The starting design is an 80-residue minibinder that lays its C-terminal helix across a basic surface of the endonuclease YncB from Brachymonas denitrificans. Every structure and outcome here comes from prediction, with no binding measured.

Target sequence: MQGAALAAESFPARVLRVVDGDTLWVMPQHEVQVRRAGGALERSGRIKLRIEGIDAPEICQAHGRTAQRFLERWVLQQTVQVHVQGSDRYRRLLVQVQAQDGQDIGAVMVREGHAWSYRTGWTRGIYAAEERAAMREEAGLFADPKARYPRDFRAMHGPCHVVPRQKPMPSR

Starting binder: QPEAIESPAFYDEEEQELVFESPFSDIWYAMKVPEEVVNKAFDYDPETMTFTLKEGLDEDIYDRANDILNAVEETLEANQ

Co-folded model of the target and the binder:
Amino acid sequence: MQGAALAAESFPARVLRVVDGDTLWVMPQHEVQVRRAGGALERSGRIKLRIEGIDAPEICQAHGRTAQRFLERWVLQQTVQVHVQGSDRYRRLLVQVQAQDGQDIGAVMVREGHAWSYRTGWTRGIYAAEERAAMREEAGLFADPKARYPRDFRAMHGPCHVVPRQKPMPSR
Amino acid sequence: QPEAIESPAFYDEEEQELVFESPFSDIWYAMKVPEEVVNKAFDYDPETMTFTLKEGLDEDIYDRANDILNAVEETLEANQ
Repeated sequence: MQGAALAAESFPARVLRVVDGDTLWVMPQHEVQVRRAGGALERSGRIKLRIEGIDAPEICQAHGRTAQRFLERWVLQQTVQVHVQGSDRYRRLLVQVQAQDGQDIGAVMVREGHAWSYRTGWTRGIYAAEERAAMREEAGLFADPKARYPRDFRAMHGPCHVVPRQKPMPSR
Repeated sequence: QPEAIESPAFYDEEEQELVFESPFSDIWYAMKVPEEVVNKAFDYDPETMTFTLKEGLDEDIYDRANDILNAVEETLEANQ
């Protein structure tokens, strides 16, 4: 009856966790195979998503918690529509994501001032129009003249949460 | 020496508690994660050795749990 699962270019998924303003963990609602991504499904079936086209502040960066909270309040435990664009070396699917109401999550995050349109070379990226509108209205982080592009923050500070490795305490 | 031990935990007789030998064990010791946060915030699946967030968390518990999981994930990525 059912053949092998189709290679998924698009699939619905439930949002299990909002990591920060551009990173989600999801559970696909149906079994999927992601042919384009080389990204591995976890054994649990969860998939880590990176929202393509935006760059949100890191969670420990100014505005980072605010961006994460905005996205969390909007989509946590909701079903979103995932459109696969590729994968990266961190085993994340690079994606466009539509919220339950049909809105492009990346576009809204930029328009509301919770992320920049991701810049590539000389361009302001695919959400440049949303970014310009957010700047004009001084939305969110765009009201802050000290807001720093996440690439610059990462170069100066490294990852937000790297904990020294420790061995378990020996038994006595 | 045990070979390829996949057990997520072992009992520590001195501490009178289970100790996770999962990817969380280093983070557990380093962050001194409160038992309250563990019990309120996480579901653990020993077959996949994964922690996931419970549904319906208060935002302050969510923030703490999310920070713990981010620390685990970033620490693991730093090694790979």

Along that helix, the binder's Glu59, Asp63, Asp67, Glu73 and Glu77 form salt bridges with target arginines and lysine, while its Tyr62 and Asn66 hydrogen-bond to the backbone at target Val18 and Val19. A binder strand meets the target's C-terminal tail. Each variant is compared with the parent, the best design so far.

Problem: Binder Ile27 packs on target Val163, while binder Asp63 lies against target Arg65 and pairs with Arg69. What do I27Q and D63Y do?

Solution: They are predicted to diminish binding, and the parent stays. The binder docks differently, with its Gln27 at target Pro164 and Arg165 and its Tyr63 on target Arg69 and Glu72. Losing the salt bridge may contribute, since tyrosine cannot balance arginine's charge.

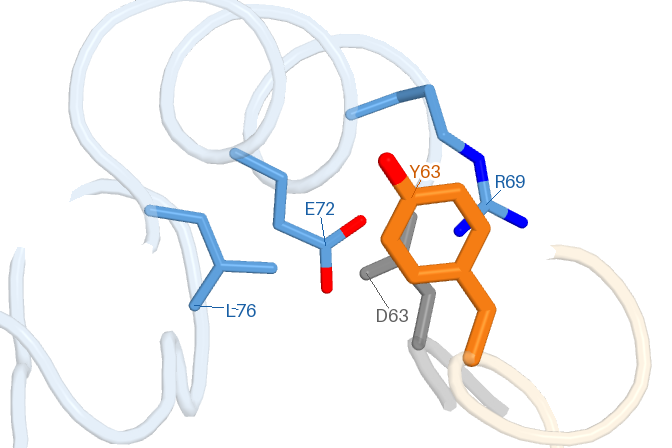
D63Y near target Arg69, Glu72 and Leu76, with the old binder laid onto the new pose, the old side chain gray, the new one orange and target residues blue. Each close-up shows one of several predicted models, with close polar atoms joined by dashes; the text follows the consensus of the predictions, so the two can differ.

Problem: Binder Phe10 has no lasting target contact, and binder Leu69 rests on target Arg17. How do F10M and L69V fare?

Solution: The predicted effect is strongly negative, and both are dropped. No reliable pose emerges. Valine is shorter than leucine and less suited to a helix, which could matter beside target Arg17.

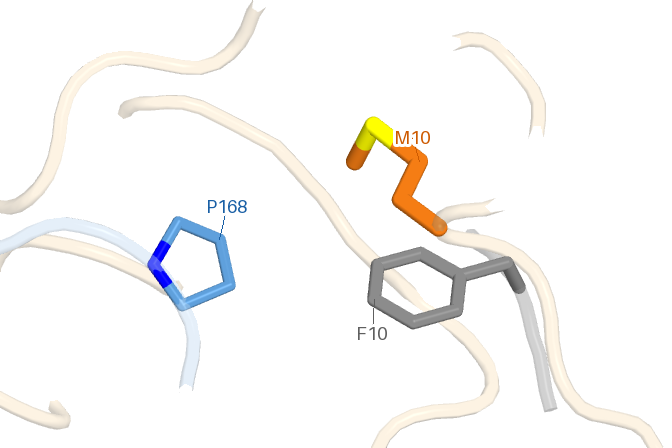
F10M near target Pro168, with the variant laid onto the parent's pose.

Problem: What if F10M comes with Y29D, replacing a binder tyrosine that packs on target Met169?

Solution: The pair is predicted to be tolerated, without a gain, so the parent remains. Neither new residue holds a contact. The tyrosine's packing seems dispensable in this pose, and L69V becomes the likelier cause of the previous loss.

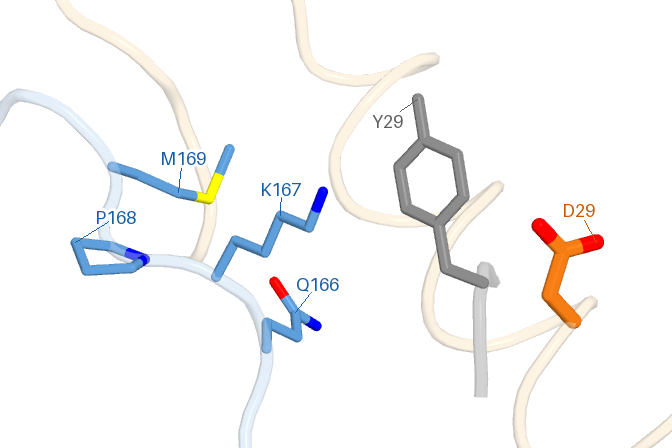
Y29D beside target Gln166, Lys167, Pro168 and Met169.

Problem: Y29F removes only the hydroxyl from that tyrosine, and E14Y replaces a binder loop glutamate with no steady contact. What follows?

Solution: This variant is computed to be highly unfavorable and is discarded. It cannot be placed with confidence. Since position 29 accepted aspartate, suspicion falls on E14Y, though the contacts offer no explanation.

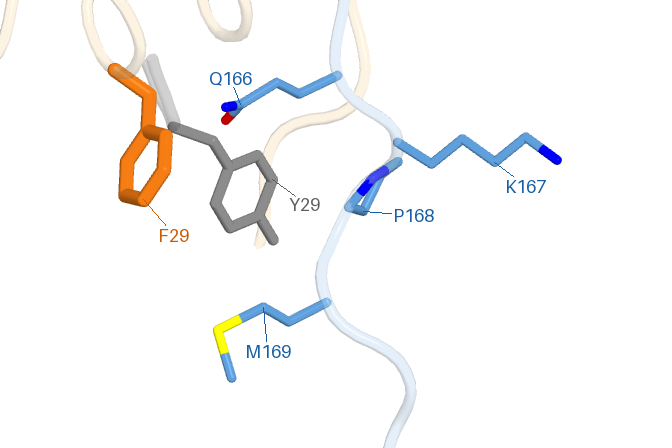
Y29F near target Gln166 through Met169, with the variant laid onto the parent's pose.

Problem: Neither binder Glu21, in a strand, nor binder Arg64, in the helix, consistently touches the target. What comes of E21Y and R64K?

Solution: Together they are predicted to boost binding, and both carry forward. The new residues make no steady contacts either, but the pose shifts. Binder Glu3 gains a salt bridge to target Arg17 and binder Phe10 reaches target Met169, while some packing elsewhere is lost. The benefit is presumably indirect.

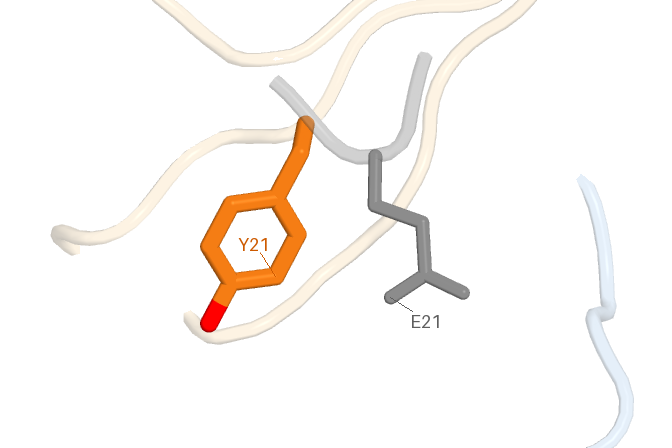
E21Y, with no target residue close enough to draw.

Problem: Binder Glu3 now pairs with target Arg17 and Arg46, whereas binder Lys32 has no regular partner. How does the complex respond to E3P and K32P?

Solution: The prolines are predicted to stabilize the complex and join the parent. Binder Pro3 hydrogen-bonds through its backbone to target Arg46, and binder Pro32 grazes target Val162. The binder's Pro2 also settles on target Leu16, Met27 and Arg46. A stiffer N-terminus may repay the lost salt bridges, although neither substitution is tested alone.

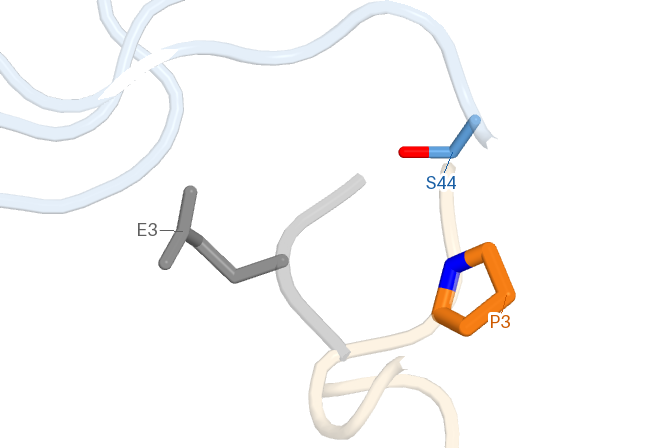
E3P near target Ser44, with the old binder laid onto the new pose.

Problem: Binder Glu6 hydrogen-bonds to target Ser44 and pairs with Arg46. Binder Asn66 hydrogen-bonds to target Arg17 and the Val19 backbone. What is the effect of E6T with N66D?

Solution: It is computed to be very unfavorable, so neither is kept. In a different pose, binder Thr6 has no steady contact and binder Asp66 pairs with target Lys48 and Arg91. Aspartate lacks asparagine's side-chain hydrogen-bond donor, and threonine lacks glutamate's reach and charge, so either could release an anchor.

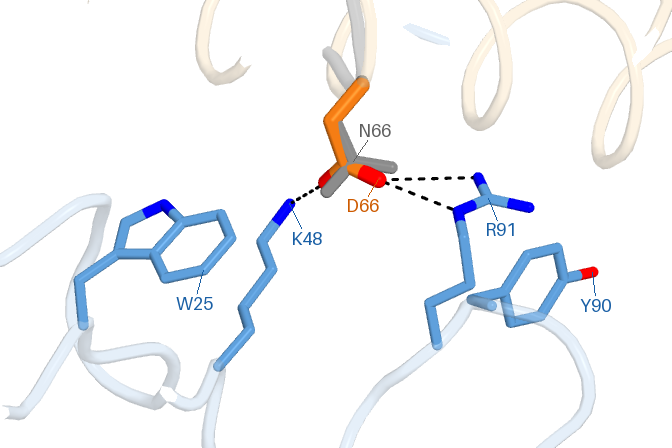
N66D with target Trp25, Lys48, Tyr90 and Arg91, the old binder laid onto the new pose.

Problem: Binder Ile5 brushes target Arg46, and binder Val19 packs on target Lys167. Where do I5L and V19A lead?

Solution: The predicted effect is negative, leaving the parent in place. Binder Ala19 still meets target Lys167, but binder Leu5 has no stable contact. The N-terminus rearranges and binder Pro2 leaves target Leu16, Met27 and Arg46, a possible source of the decline.

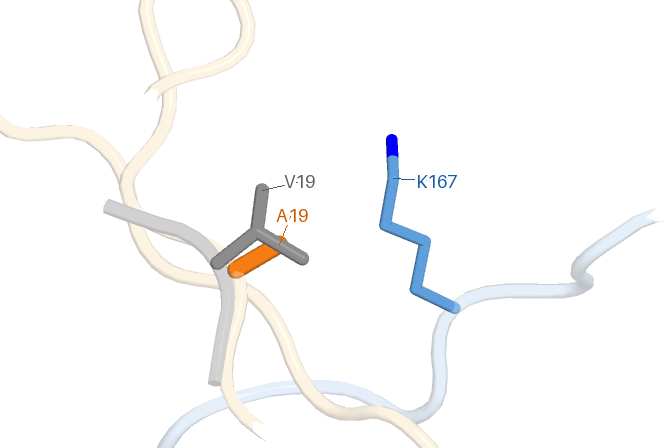
V19A beside target Lys167.

Problem: Binder Tyr29 now lies along target Pro164, Arg165 and Gln166, and binder Asp63 still pairs with target Arg69. What happens with Y29V and D63E?

Solution: They are predicted to destabilize the complex and are set aside. Binder Glu63 preserves the salt bridge, but the smaller binder Val29 misses target Gln166, and binder Pro2 again loses its packing. Position 29 may matter more in this pose than in the original one.

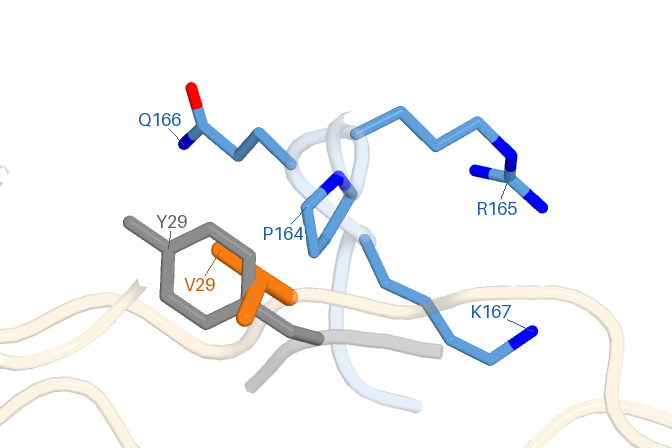
Y29V alongside target Pro164, Arg165, Gln166 and Lys167.

Problem: Binder Leu53 lightly touches target Arg17, and the binder's terminal Gln80 packs on target Tyr90. How do L53H and Q80E affect binding?

Solution: They are predicted to diminish binding sharply, and the parent stands. Binder His53 keeps the light touch and binder Glu80 gains a salt bridge to target Arg91, but binder Pro2 is dislodged. The polar histidine might disturb the binder's own packing, though the contacts do not account for so large a loss.

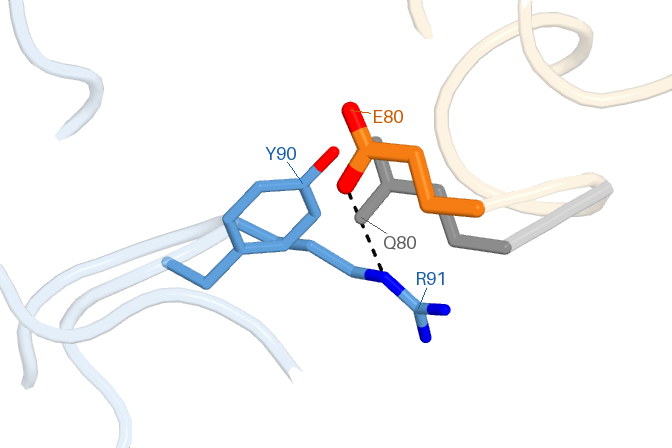
Q80E with target Tyr90 and Arg91.

Problem: N66V and L69N exchange polar and nonpolar character where binder Asn66 hydrogen-bonds to target Arg17 and Val19 and binder Leu69 packs on that arginine. What results?

Solution: The exchange is predicted to be severely damaging and is rejected. No dependable pose remains. Valine cannot make asparagine's side-chain hydrogen bonds, and asparagine offers less nonpolar surface than leucine. Both positions have appeared in earlier large losses, suggesting a close fit to the original residues.

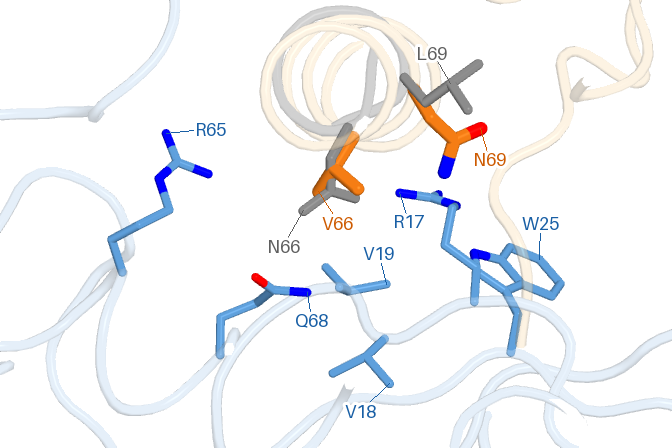
N66V and L69N near target Arg17, Val18, Val19 and Trp25, with the variant laid onto the parent's pose.

Problem: Binder Ala4 makes a backbone hydrogen bond to target Arg46, and binder Asn70 hydrogen-bonds to target Arg17. What do A4D and N70I bring?

Solution: The pair is predicted to be advantageous and becomes part of the parent. Binder Asp4 retains the backbone bond, while binder Ile70 packs on target Val19 and Ile59. Covering this nonpolar patch plausibly outweighs the lost hydrogen bond, although the aspartate may also help near a basic surface.

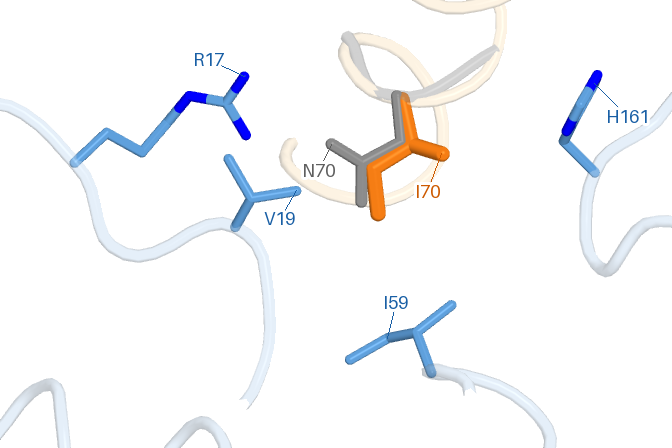
N70I among target Arg17, Val19, Ile59 and His161.

Problem: Binder Ala71 and Glu74 both pack on target His161, and the glutamate also hydrogen-bonds to it. How do A71L and E74Q compare?

Solution: They are computed to be unfavorable and go no further. Binder Leu71 extends to target Val162 and Pro164, and binder Asp67 and Ile70 gain contact with target His161, but binder Gln74 only skims it. The added packing apparently fails to replace the glutamate's interaction, or the leucine may crowd the tail.

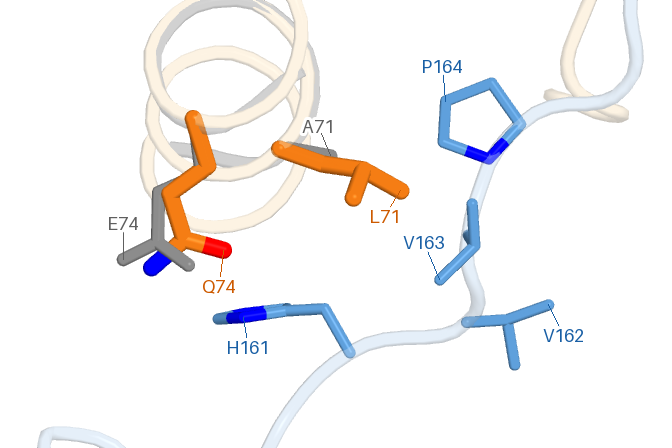
A71L and E74Q beside target His161, Val162, Val163 and Pro164.

Problem: Binder Asp67 pairs with target Arg65, and binder Glu74 holds target His161. What is the outcome of D67I and E74R?

Solution: They are predicted to destabilize the complex greatly, so the parent is retained. The binder has no trustworthy placement. Removing two acids and adding a positive charge probably suits this arginine-rich face poorly.

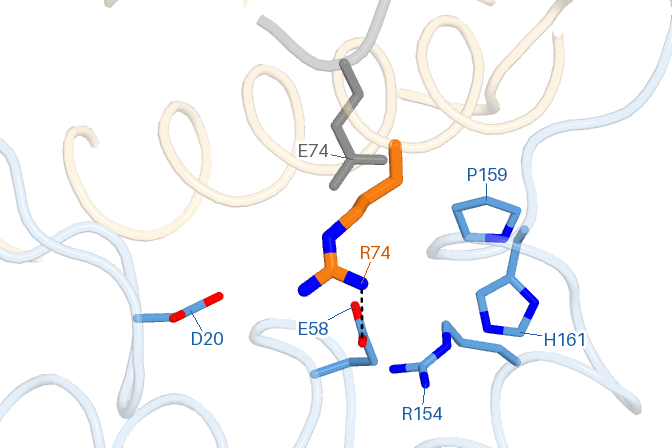
E74R near target Asp20, Glu58, Arg154, Pro159 and His161.

Problem: Binder Glu6 engages the target loop from Glu42 to Arg46, and binder Ile70 covers target Val19 and Ile59. What about E6Y and I70W?

Solution: The predicted effect is heavily negative, and neither is adopted. The pose changes, leaving binder Tyr6 without a steady partner and binder Trp70 on target Tyr90 and Pro159. Tryptophan may be too bulky for the isoleucine's patch, while tyrosine gives up the salt bridge to target Arg46.

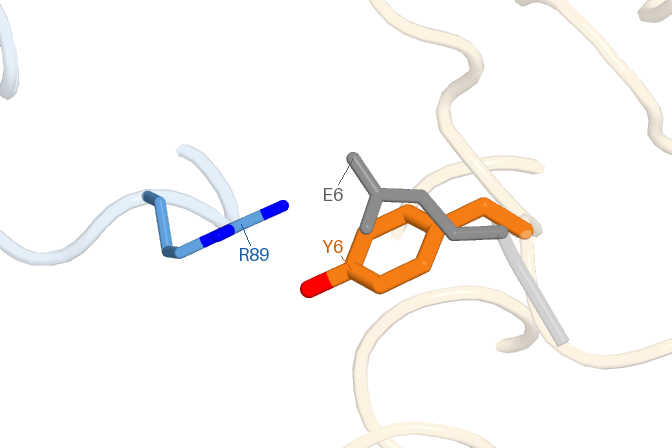
E6Y near target Arg89, with the old binder laid onto the new pose.

Problem: Binder Glu17 forms a salt bridge with target Arg165, as binder Asp67 does with target Arg65. How do E17R and D67E turn out?

Solution: The variant is predicted to be highly damaging and is not kept. Binder Glu67 maintains its salt bridge, but binder Arg17 hydrogen-bonds to target Gln166 instead of pairing with Arg165. The pose shifts, costing the contacts of binder Pro2 and Asp4. Charge reversal beside the basic tail is the likelier cause, though it is not isolated.

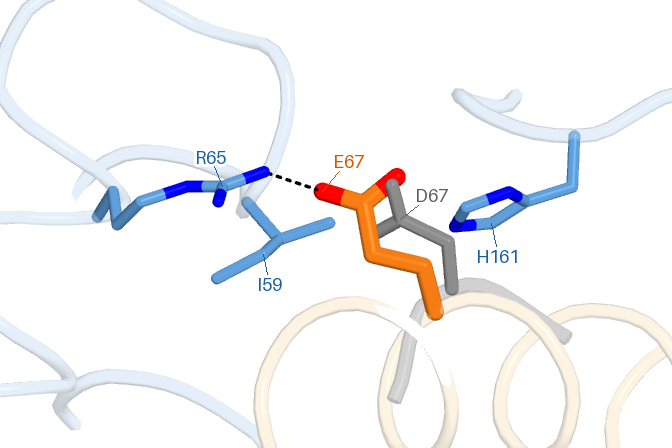
D67E with target Ile59, Arg65 and His161.

Problem: Binder Ser7, in a loop, and binder Ala78, at the helix end, lack steady target contacts. What do S7G and A78E change?

Solution: They are predicted to be tolerated, with about the same result as the parent, which stays. Binder Glu78 hydrogen-bonds to target Tyr90 and binder Gly7 brushes target Arg43. Binder Glu6, however, loses a hydrogen bond to target Ser44 and its salt bridge to Arg46, so gains and losses may cancel.

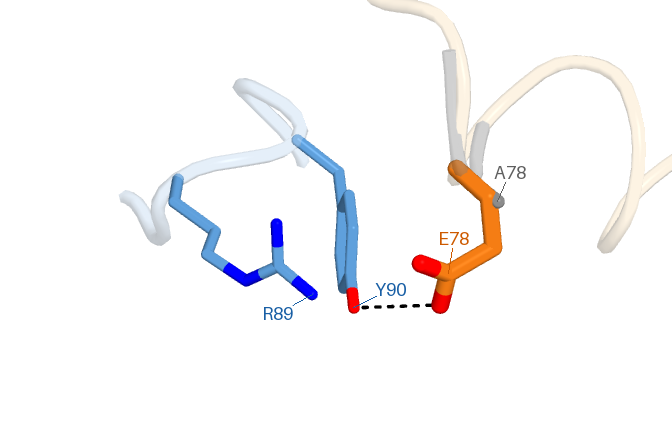
A78E near target Arg89 and Tyr90.

The best design carries E3P, A4D, E21Y, K32P, R64K and N70I. It has a confidently modelled interface and is predicted to bind far better than the start.

Final binder: QPPDIESPAFYDEEEQELVFYSPFSDIWYAMPVPEEVVNKAFDYDPETMTFTLKEGLDEDIYDKANDILIAVEETLEANQ

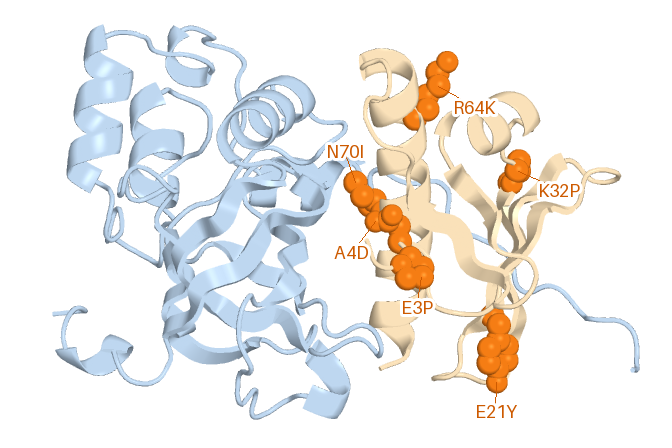
The final complex, with the target pale blue, the binder pale orange and side chains that differ from the start as orange spheres.

Against this target, the predictions favor an acidic helix with a few well-fitted neutral residues. Binder Glu59, Asp63, Asp67, Glu73 and Glu77 together meet target Arg69, Arg73, Arg65, Arg17 and Lys48, and binder Glu74 meets target His161. Among them, the favored binder residues are Tyr62 and Asn66 for hydrogen bonds to the target backbone, Leu69 against target Arg17, and a medium-sized nonpolar Ile70 over target Val19 and Ile59.

On the flanks, the predictions favor binder Pro2 on target Leu16 and Met27, binder Glu6 at target Ser44 and Arg46, and binder Glu17 opposite target Arg165. Binder Trp28 and Ala30 pair backbone to backbone with the target's tail, with binder Tyr29 packed alongside.

The predictions argue against removing or reversing the helix's acidic charges, reversing the charge at binder position 17, replacing binder Asn66 or Leu69, putting a large ring at binder position 70, and dislodging binder Pro2. Because substitutions came in pairs, these preferences remain inferences about individual positions.